The starting design was a nanobody (VHH) of 117 residues, set against a YhcH/YjgK/YiaL family protein from Alistipes. The target sequence may represent just one domain of that protein.

Target: MRFVLLLLLSLTIYSCNNNNISAAYWSEDKLNDWYTKSDWQHKFKAIPSSVTDKREFAIQVQKNPKSWQQALDFLCNNNLRTLAEGTYKITCDGNTFAIVSNYETKDSACFEAHRKYIDLQYVISGREKIKITSLDDVHGIVQPYNDTNDIEFYQTASSWQEIYTDSTQLVFLFPNQVHLPGIKVKDGEYVKKVVIKIPYIQ

Starting nanobody: EVQLVESGGGLVQTGGSLRLSCTASGSLSSFFFMGWYRQVPGTQYELVAGISSDGDTNYEDSVKGRFTISRDNAKNTLYLQMNSLKPEDTGMYYCAGVKFGKTHFSWGQGTQVTVSS

The predicted pose of the binder on its target:
Amino acid sequence: MRFVLLLLLSLTIYSCNNNNISAAYWSEDKLNDWYTKSDWQHKFKAIPSSVTDKREFAIQVQKNPKSWQQALDFLCNNNLRTLAEGTYKITCDGNTFAIVSNYETKDSACFEAHRKYIDLQYVISGREKIKITSLDDVHGIVQPYNDTNDIEFYQTASSWQEIYTDSTQLVFLFPNQVHLPGIKVKDGEYVKKVVIKIPYIQ
Amino acid sequence: EVQLVESGGGLVQTGGSLRLSCTASGSLSSFFFMGWYRQVPGTQYELVAGISSDGDTNYEDSVKGRFTISRDNAKNTLYLQMNSLKPEDTGMYYCAGVKFGKTHFSWGQGTQVTVSS
Repeated sequence: MRFVLLLLLSLTIYSCNNNNISAAYWSEDKLNDWYTKSDWQHKFKAIPSSVTDKREFAIQVQKNPKSWQQALDFLCNNNLRTLAEGTYKITCDGNTFAIVSNYETKDSACFEAHRKYIDLQYVISGREKIKITSLDDVHGIVQPYNDTNDIEFYQTASSWQEIYTDSTQLVFLFPNQVHLPGIKVKDGEYVKKVVIKIPYIQ
Repeated sequence: EVQLVESGGGLVQTGGSLRLSCTASGSLSSFFFMGWYRQVPGTQYELVAGISSDGDTNYEDSVKGRFTISRDNAKNTLYLQMNSLKPEDTGMYYCAGVKFGKTHFSWGQGTQVTVSS
């Protein structure tokens, strides 16, 4: 008789008790409890920003826990400051991947939305502002949805939140969050940023 | 990193014309979106005209019918033909674009357009 070795990845505090019920139906109290206990609050030096859609976050983690864990591992297990610009596979199938870039921040660009992927944006060094709005508040399509880049560009927005980001924050942007990143805080500043693309599961 | 270089700005009288050019250090065909932005001093950048890799164009309302964006991949150049210029068109004009597989815009350094009365 041989014992089957069970590899228990113990997410000890929450995942066992809540995985049978979709996060779409959680009370606000249950959602907030899950959020504050999440590994994303504790295992990486940066934490989720104040504008995180907590419910979409919980739903997507439940639907694709392996990809989200591998995304967190990528952030924790690499020296991000020395990582070269380029594209990095995170999952073996390549459906979760990272883009590392350096650029000068500017006054504006275009509001953009994604359909296939969730953006996890982390400023490794430097700082930028991001405007965040909804699909209901954008007006005028200047670049129709491009399947290859998973992106649509808009002319204007009628309202938005603006947040400051640096190496202390993780910014999660789900398909319902239209955003304009890369906005300068001060002229001549550069940002090194990683953007992790995680499949959005309907 | 791709460099974008603008040219063709200058001083022109109301009703005049200018043609802006933007050359890329790499291939222009690597951009899925390109555009011309302008900044009037003390304001934010404004997308004046955009062109996709498929040739679809978009214009800000105040320049429709007066400005024409085009690109020539063989010459590796993006153009902005500006006709019937008005003093309100005065500003710094920037070439910008997004390459396939990138998440940020590439920007030129700008060319000044000044329209006198």

Residues are numbered sequentially along each chain, not by an antibody scheme. All structures and binding outcomes here were computed, and none was measured.

The nanobody used both its loops and its framework, mostly against target loops. In CDR1, F32 and F33 lay against the target's Q143 and F153 and their neighbors. CDR3 reached the target's Y103, A109, C110, N149 and F153, while framework residues Y37, Q39, Y45 and W107 met the stretch from K106 to A109. Each design below carried one change and was compared with the reference, the best design up to that point.

Changing H to V at position 104 ranked far worse. This CDR3 histidine had rested against the target's Y103, and with valine the nanobody could no longer be placed reliably. A short, branched side chain may be a poor substitute for a flat ring beside a tyrosine.

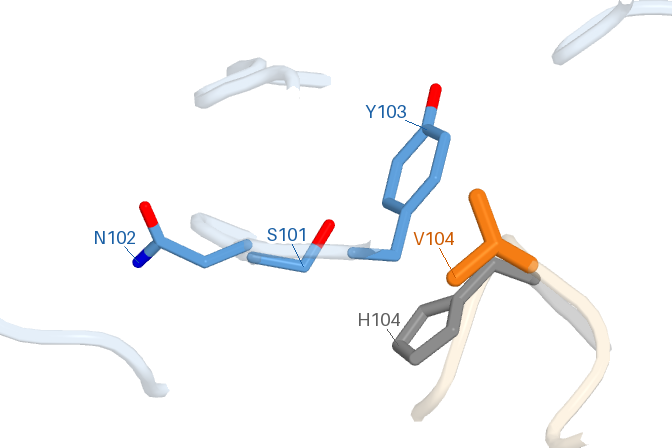
H to V at position 104, overlaid on the earlier pose near target S101, N102 and Y103, with the old side chain gray, the new one orange and target residues blue. These views use one predicted model apiece and draw its polar contacts as dashes; the description keeps to bonds found in a majority of the models.

F to I at position 33 was predicted to be severely damaging. The CDR1 phenylalanine had touched the target's V142, Q143 and F153, whereas the isoleucine design had no dependable pose. Both residues are hydrophobic, so the ring's shape probably mattered.

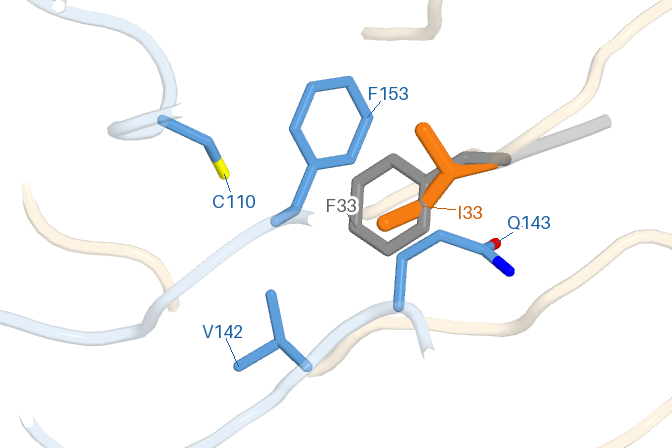
F to I at position 33, overlaid on the earlier pose beside target C110, V142, Q143 and F153.

With S to Q at position 52, in CDR2, predicted binding was much weaker. Serine had only grazed the target's Q143, and the glutamine design could not be positioned with confidence. A residue that makes little contact may still have little room to grow.

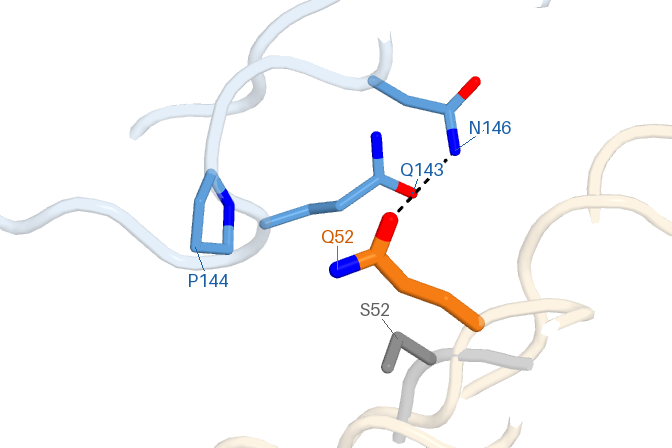
S to Q at position 52, with target Q143, P144 and N146.

F to G at position 33 also ranked far worse. Glycine removed the whole side chain that had met the target's V142, Q143 and F153, and no convincing complex emerged. It would be expected to leave a gap and make the loop more flexible.

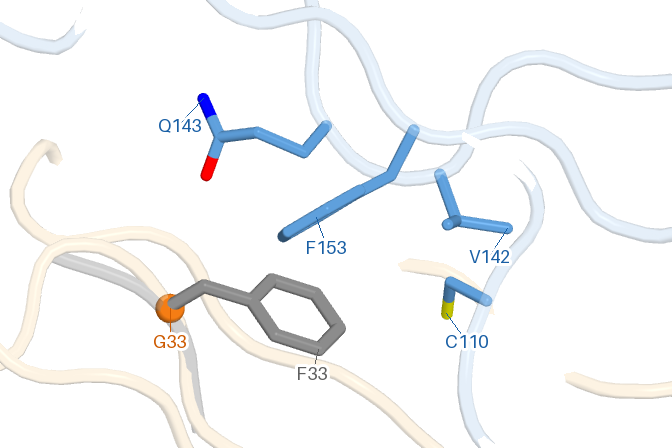
F to G at position 33, superimposed on the earlier pose with target C110, V142, Q143 and F153.

Next door, F to R at position 32 was predicted to diminish binding sharply. The ring had spanned the target's Q143, N146, N149, I151 and F153; with arginine, the pose was uncertain. That patch of amides and hydrophobic groups offers no acidic partner, which may make it inhospitable to a positive charge.

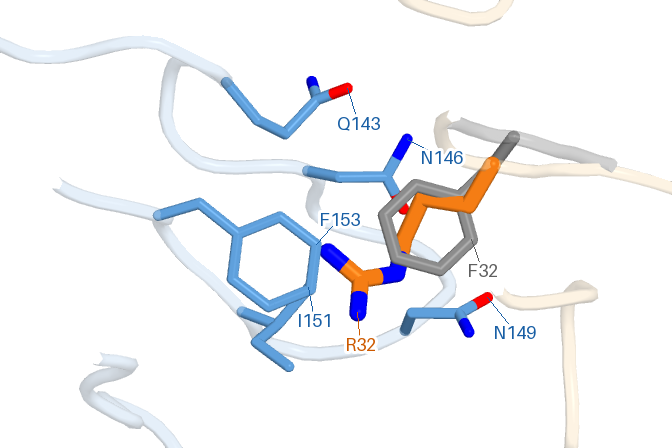
F to R at position 32, overlaid on the earlier pose among target Q143, N146, N149, I151 and F153.

K to Q at position 99, in CDR3, ranked far better, and this design became the reference. Both residues hydrogen-bonded to the target's N149 through their backbone, so the contacts did not explain the gain. Removing a charge or altering the loop's preferred shape might have helped.

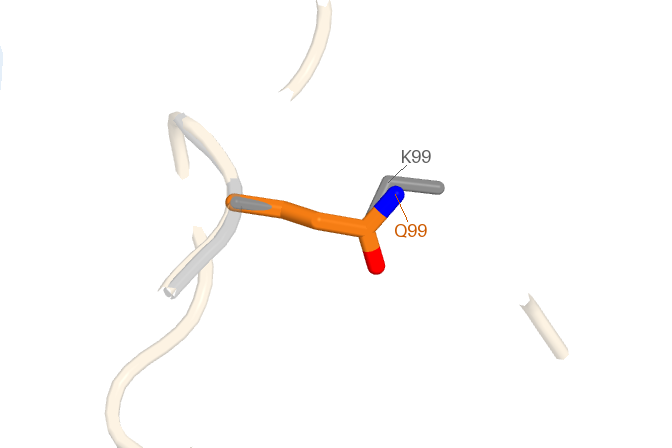
K to Q at position 99, with no target residue near enough to be drawn.

F to S at position 100 was predicted to boost binding and was carried forward alongside Q99. Phenylalanine had leaned on the target's T148, while serine formed a hydrogen bond with N149. Farther along CDR3, the nanobody's T103 gained contact with the target's V195. A hydroxyl plausibly suited this polar loop, though the benefit could also have come from CDR3 settling differently.

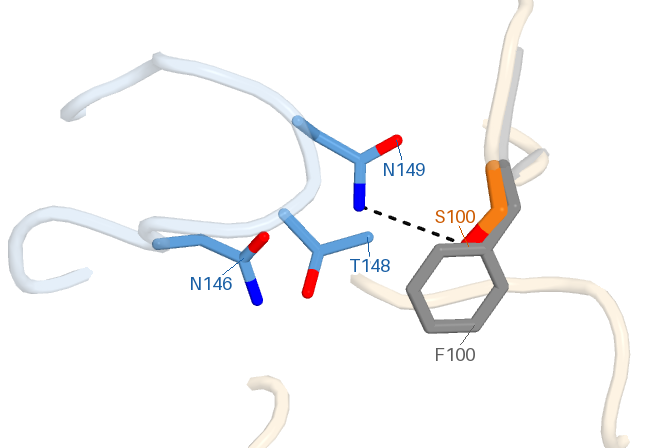
F to S at position 100, with target N146, T148 and N149.

F to Y at position 105 ranked worse. The CDR3 phenylalanine had touched the target's A109, C110 and F153, but tyrosine kept only A109. The nanobody's Y37 also lost its hydrogen bond to the A109 backbone, and new framework contacts with the target's S108 and C110 did not make up the difference. The added hydroxyl seemed to fit poorly in this largely nonpolar spot.

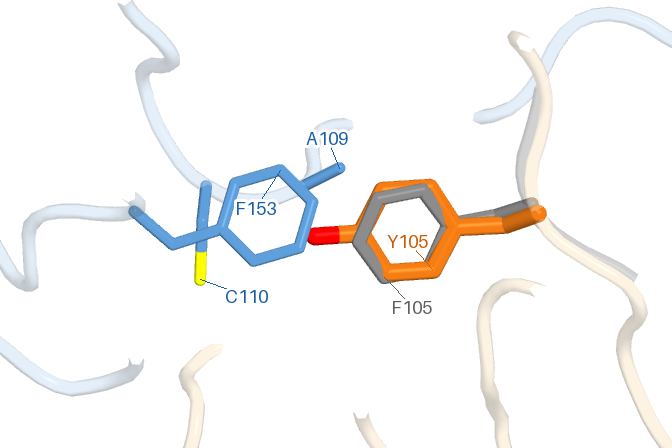
F to Y at position 105, with target A109, C110 and F153.

S to F at position 52 was predicted to be highly damaging. In the reference, serine now sat against the target's Q143, and swapping in the bulky ring left no trustworthy pose. As with glutamine, crowding was a likely cause.

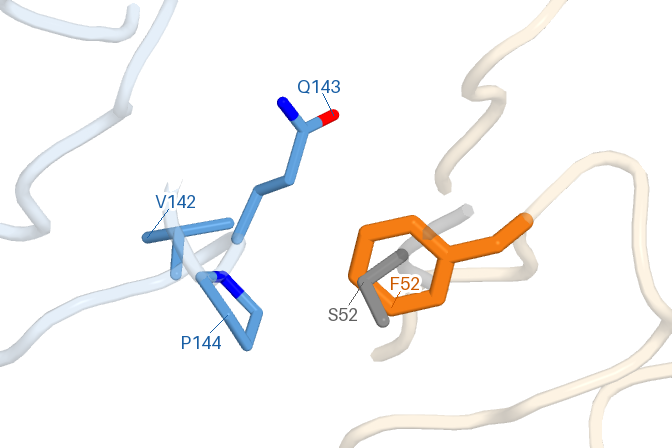
S to F at position 52, with target V142, Q143 and P144.

Predicted binding was much weaker after F to L at position 33. Leucine still reached the target's V142, Q143 and F153, but not C110, which the reference's ring now touched. Backbone hydrogen bonds from the nanobody's L47 to target Q155 and from its S53 to target Q143 disappeared too. The ring may have been helping to seat these other parts of the interface.

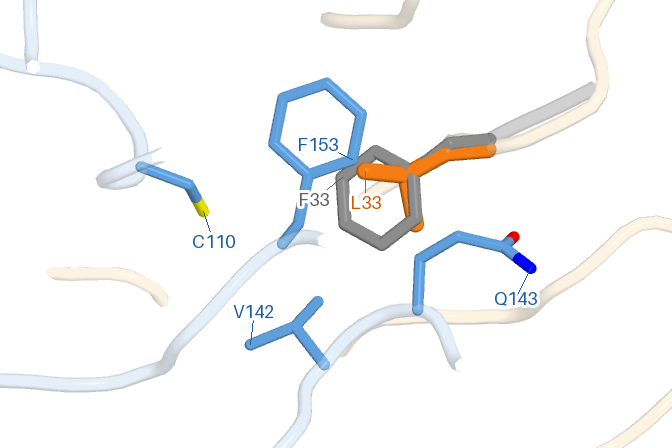
F to L at position 33, with target C110, V142, Q143 and F153.

V to R at position 98, in CDR3, was predicted to be advantageous, and it joined Q99 and S100 in the reference. Arginine retained valine's contact with the target's F153 and added a salt bridge to E112, although the nanobody's G101 lost its backbone hydrogen bond to target N149. Arginine's chemistry fits such a site: its long stem can lie against an aromatic ring while its charged tip reaches an acid.

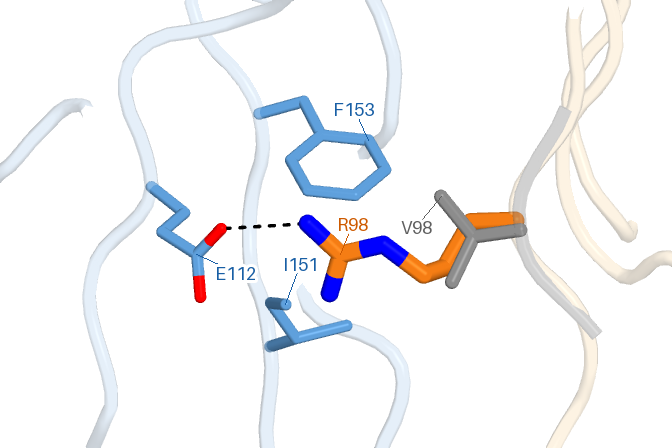
V to R at position 98, with target E112, I151 and F153.

R to Y at position 98 ranked worse. Tyrosine touched the target's I151 as well as F153, but gave up the salt bridge to E112. The nanobody's F32, S52 and S53 also lost interactions with target Q143. Extra hydrophobic contact apparently could not replace the charge pair.

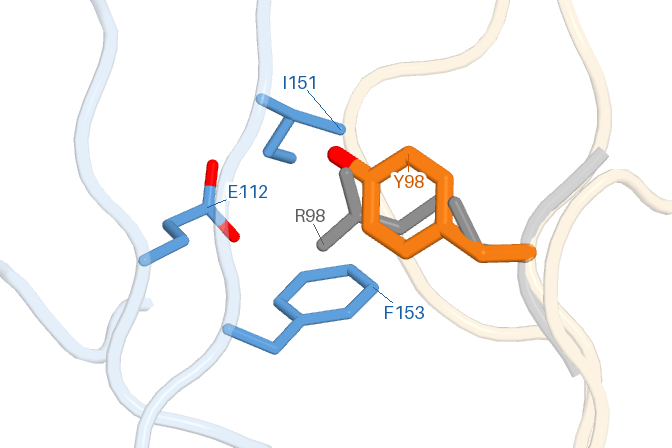
R to Y at position 98, with target E112, I151 and F153.

F to N at position 33 was predicted to diminish binding greatly. Asparagine made a hydrogen bond to the target's Q143 and stayed against F153, but let go of C110 and V142. As with leucine, the backbone hydrogen bonds from the nanobody's L47 and S53 were lost. A new polar bond looked like a poor trade for the ring's broad surface.

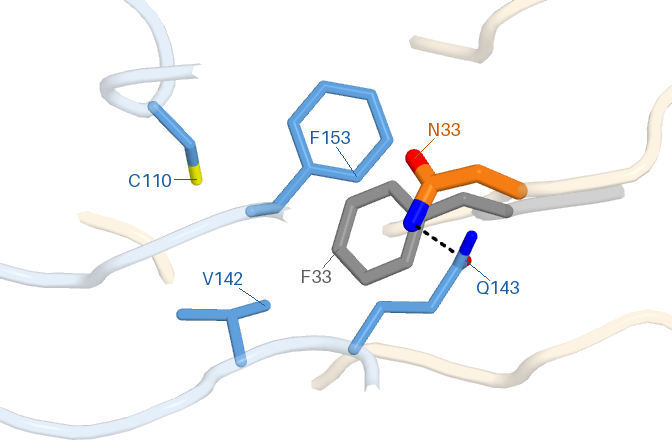
F to N at position 33, with target C110, V142, Q143 and F153.

With R to L at position 98, the design ranked far worse. Leucine kept the target's F153 but could not pair with E112, and the nanobody's S53 lost hydrogen bonds to target Q143 and N146. Valine, tyrosine, leucine and arginine had all touched F153, so the salt bridge was the likeliest thing setting arginine apart.

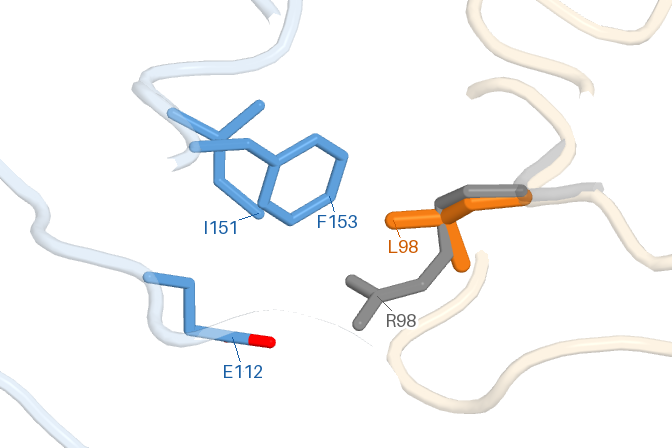
R to L at position 98, with target E112, I151 and F153.

F to H at position 32 gave much weaker predicted binding. Phenylalanine had covered the target's Q143, N149, I151 and F153, and the histidine design found no reliable placement. Histidine is aromatic but smaller and more polar, which suggested, together with the arginine result, that this site preferred a hydrophobic ring.

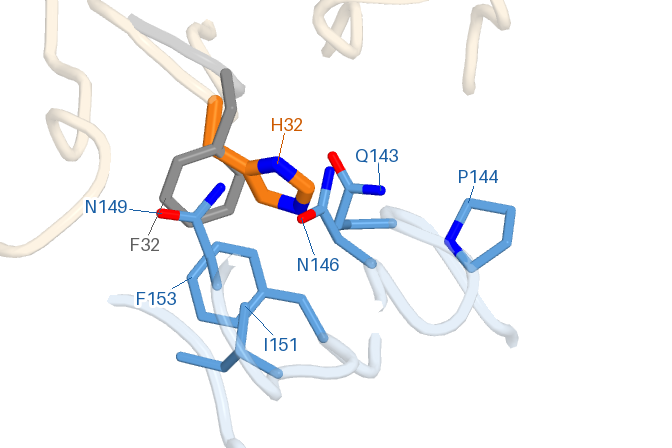
F to H at position 32, overlaid on the earlier pose near target Q143, N149, I151 and F153.

S to Y at position 100 was predicted to be tolerated, ranking about level with the reference, which kept its serine. Tyrosine exchanged the hydrogen bond to the target's N149 for close contact with T148 and N149. Neither small size nor that hydrogen bond therefore seemed essential. Unlike the original phenylalanine, both residues carry a hydroxyl and engaged N149, which may be what counted.

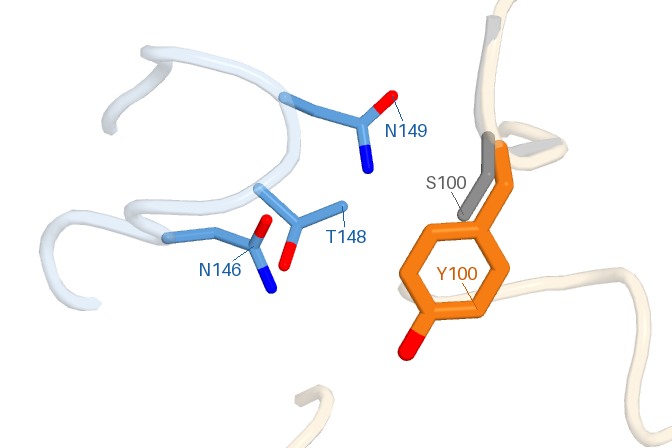
S to Y at position 100, with target N146, T148 and N149.

S to L at position 52 ranked worse. Leucine touched the target's Q143 as serine had, but the nanobody's neighboring S53 lost hydrogen bonds to Q143 and N146. Polar, aromatic and aliphatic replacements had all fared worse here, and all were larger than serine, pointing to size as the problem.

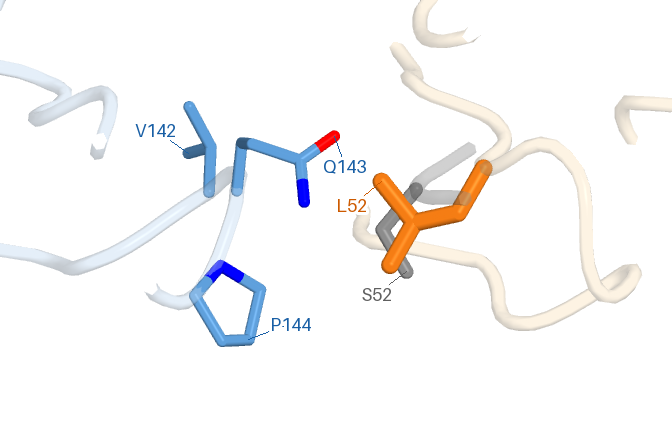
S to L at position 52, with target V142, Q143 and P144.

G to L at position 101 was predicted to be very damaging. The CDR3 glycine had lightly brushed the target's I99 and N149. With leucine the pose shifted, leaving the new side chain in only glancing contact with target G86, T87 and I99 to S101, and the backbone hydrogen bonds from the nanobody's L47 and S53 were lost. The loop may have needed glycine's small size or its backbone freedom.

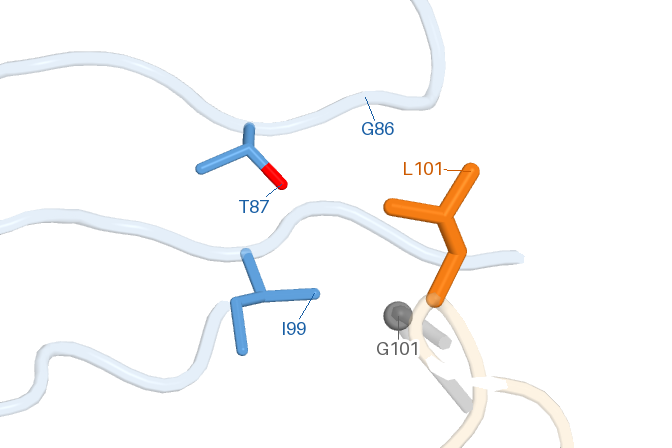
G to L at position 101, with the old binder overlaid on the new pose near target G86, T87 and I99.

The best design overall combined three adjacent CDR3 changes: V to R at position 98, K to Q at position 99 and F to S at position 100. It ranked far better than the start, and its interface was predicted with confidence.

Final nanobody: EVQLVESGGGLVQTGGSLRLSCTASGSLSSFFFMGWYRQVPGTQYELVAGISSDGDTNYEDSVKGRFTISRDNAKNTLYLQMNSLKPEDTGMYYCAGRQSGKTHFSWGQGTQVTVSS

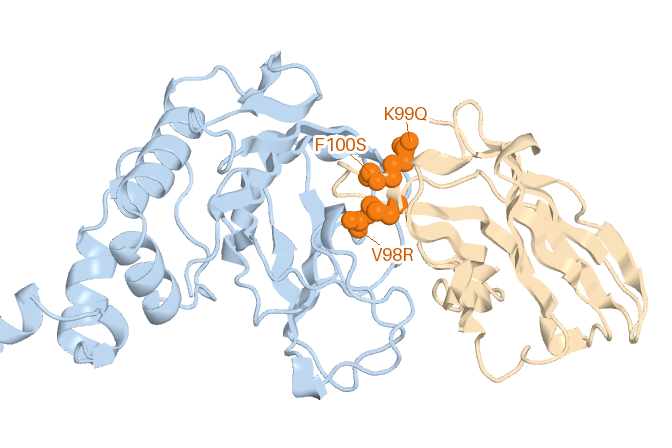
The final complex, with the target pale blue, the nanobody pale orange and the side chains that differ from the start as orange spheres.

For this target, the predictions favored phenylalanines at nanobody positions 32, 33 and 105, gathered around the target's F153, and an arginine at 98 that touched the same ring while pairing with E112. They preferred glutamine to lysine at 99, for reasons the contacts left unclear, and accepted serine or tyrosine at 100 beside the target's N149. Histidine at 104, against the target's Y103, was worth keeping, though only valine was tried in its place. The framework contacts with target K106, D107, A109, V142 and Q155 also formed part of the final interface, but those nanobody residues were never varied.

The predictions also favored staying small in two places: serine at 52, where its neighbor S53 could bond to the target's Q143 and N146, and glycine at 101. The changes to avoid were added bulk at those positions, loss of the positive charge at 98, and replacement of the phenylalanines at 32, 33 and 105, even by residues as similar as leucine at 33 or tyrosine at 105.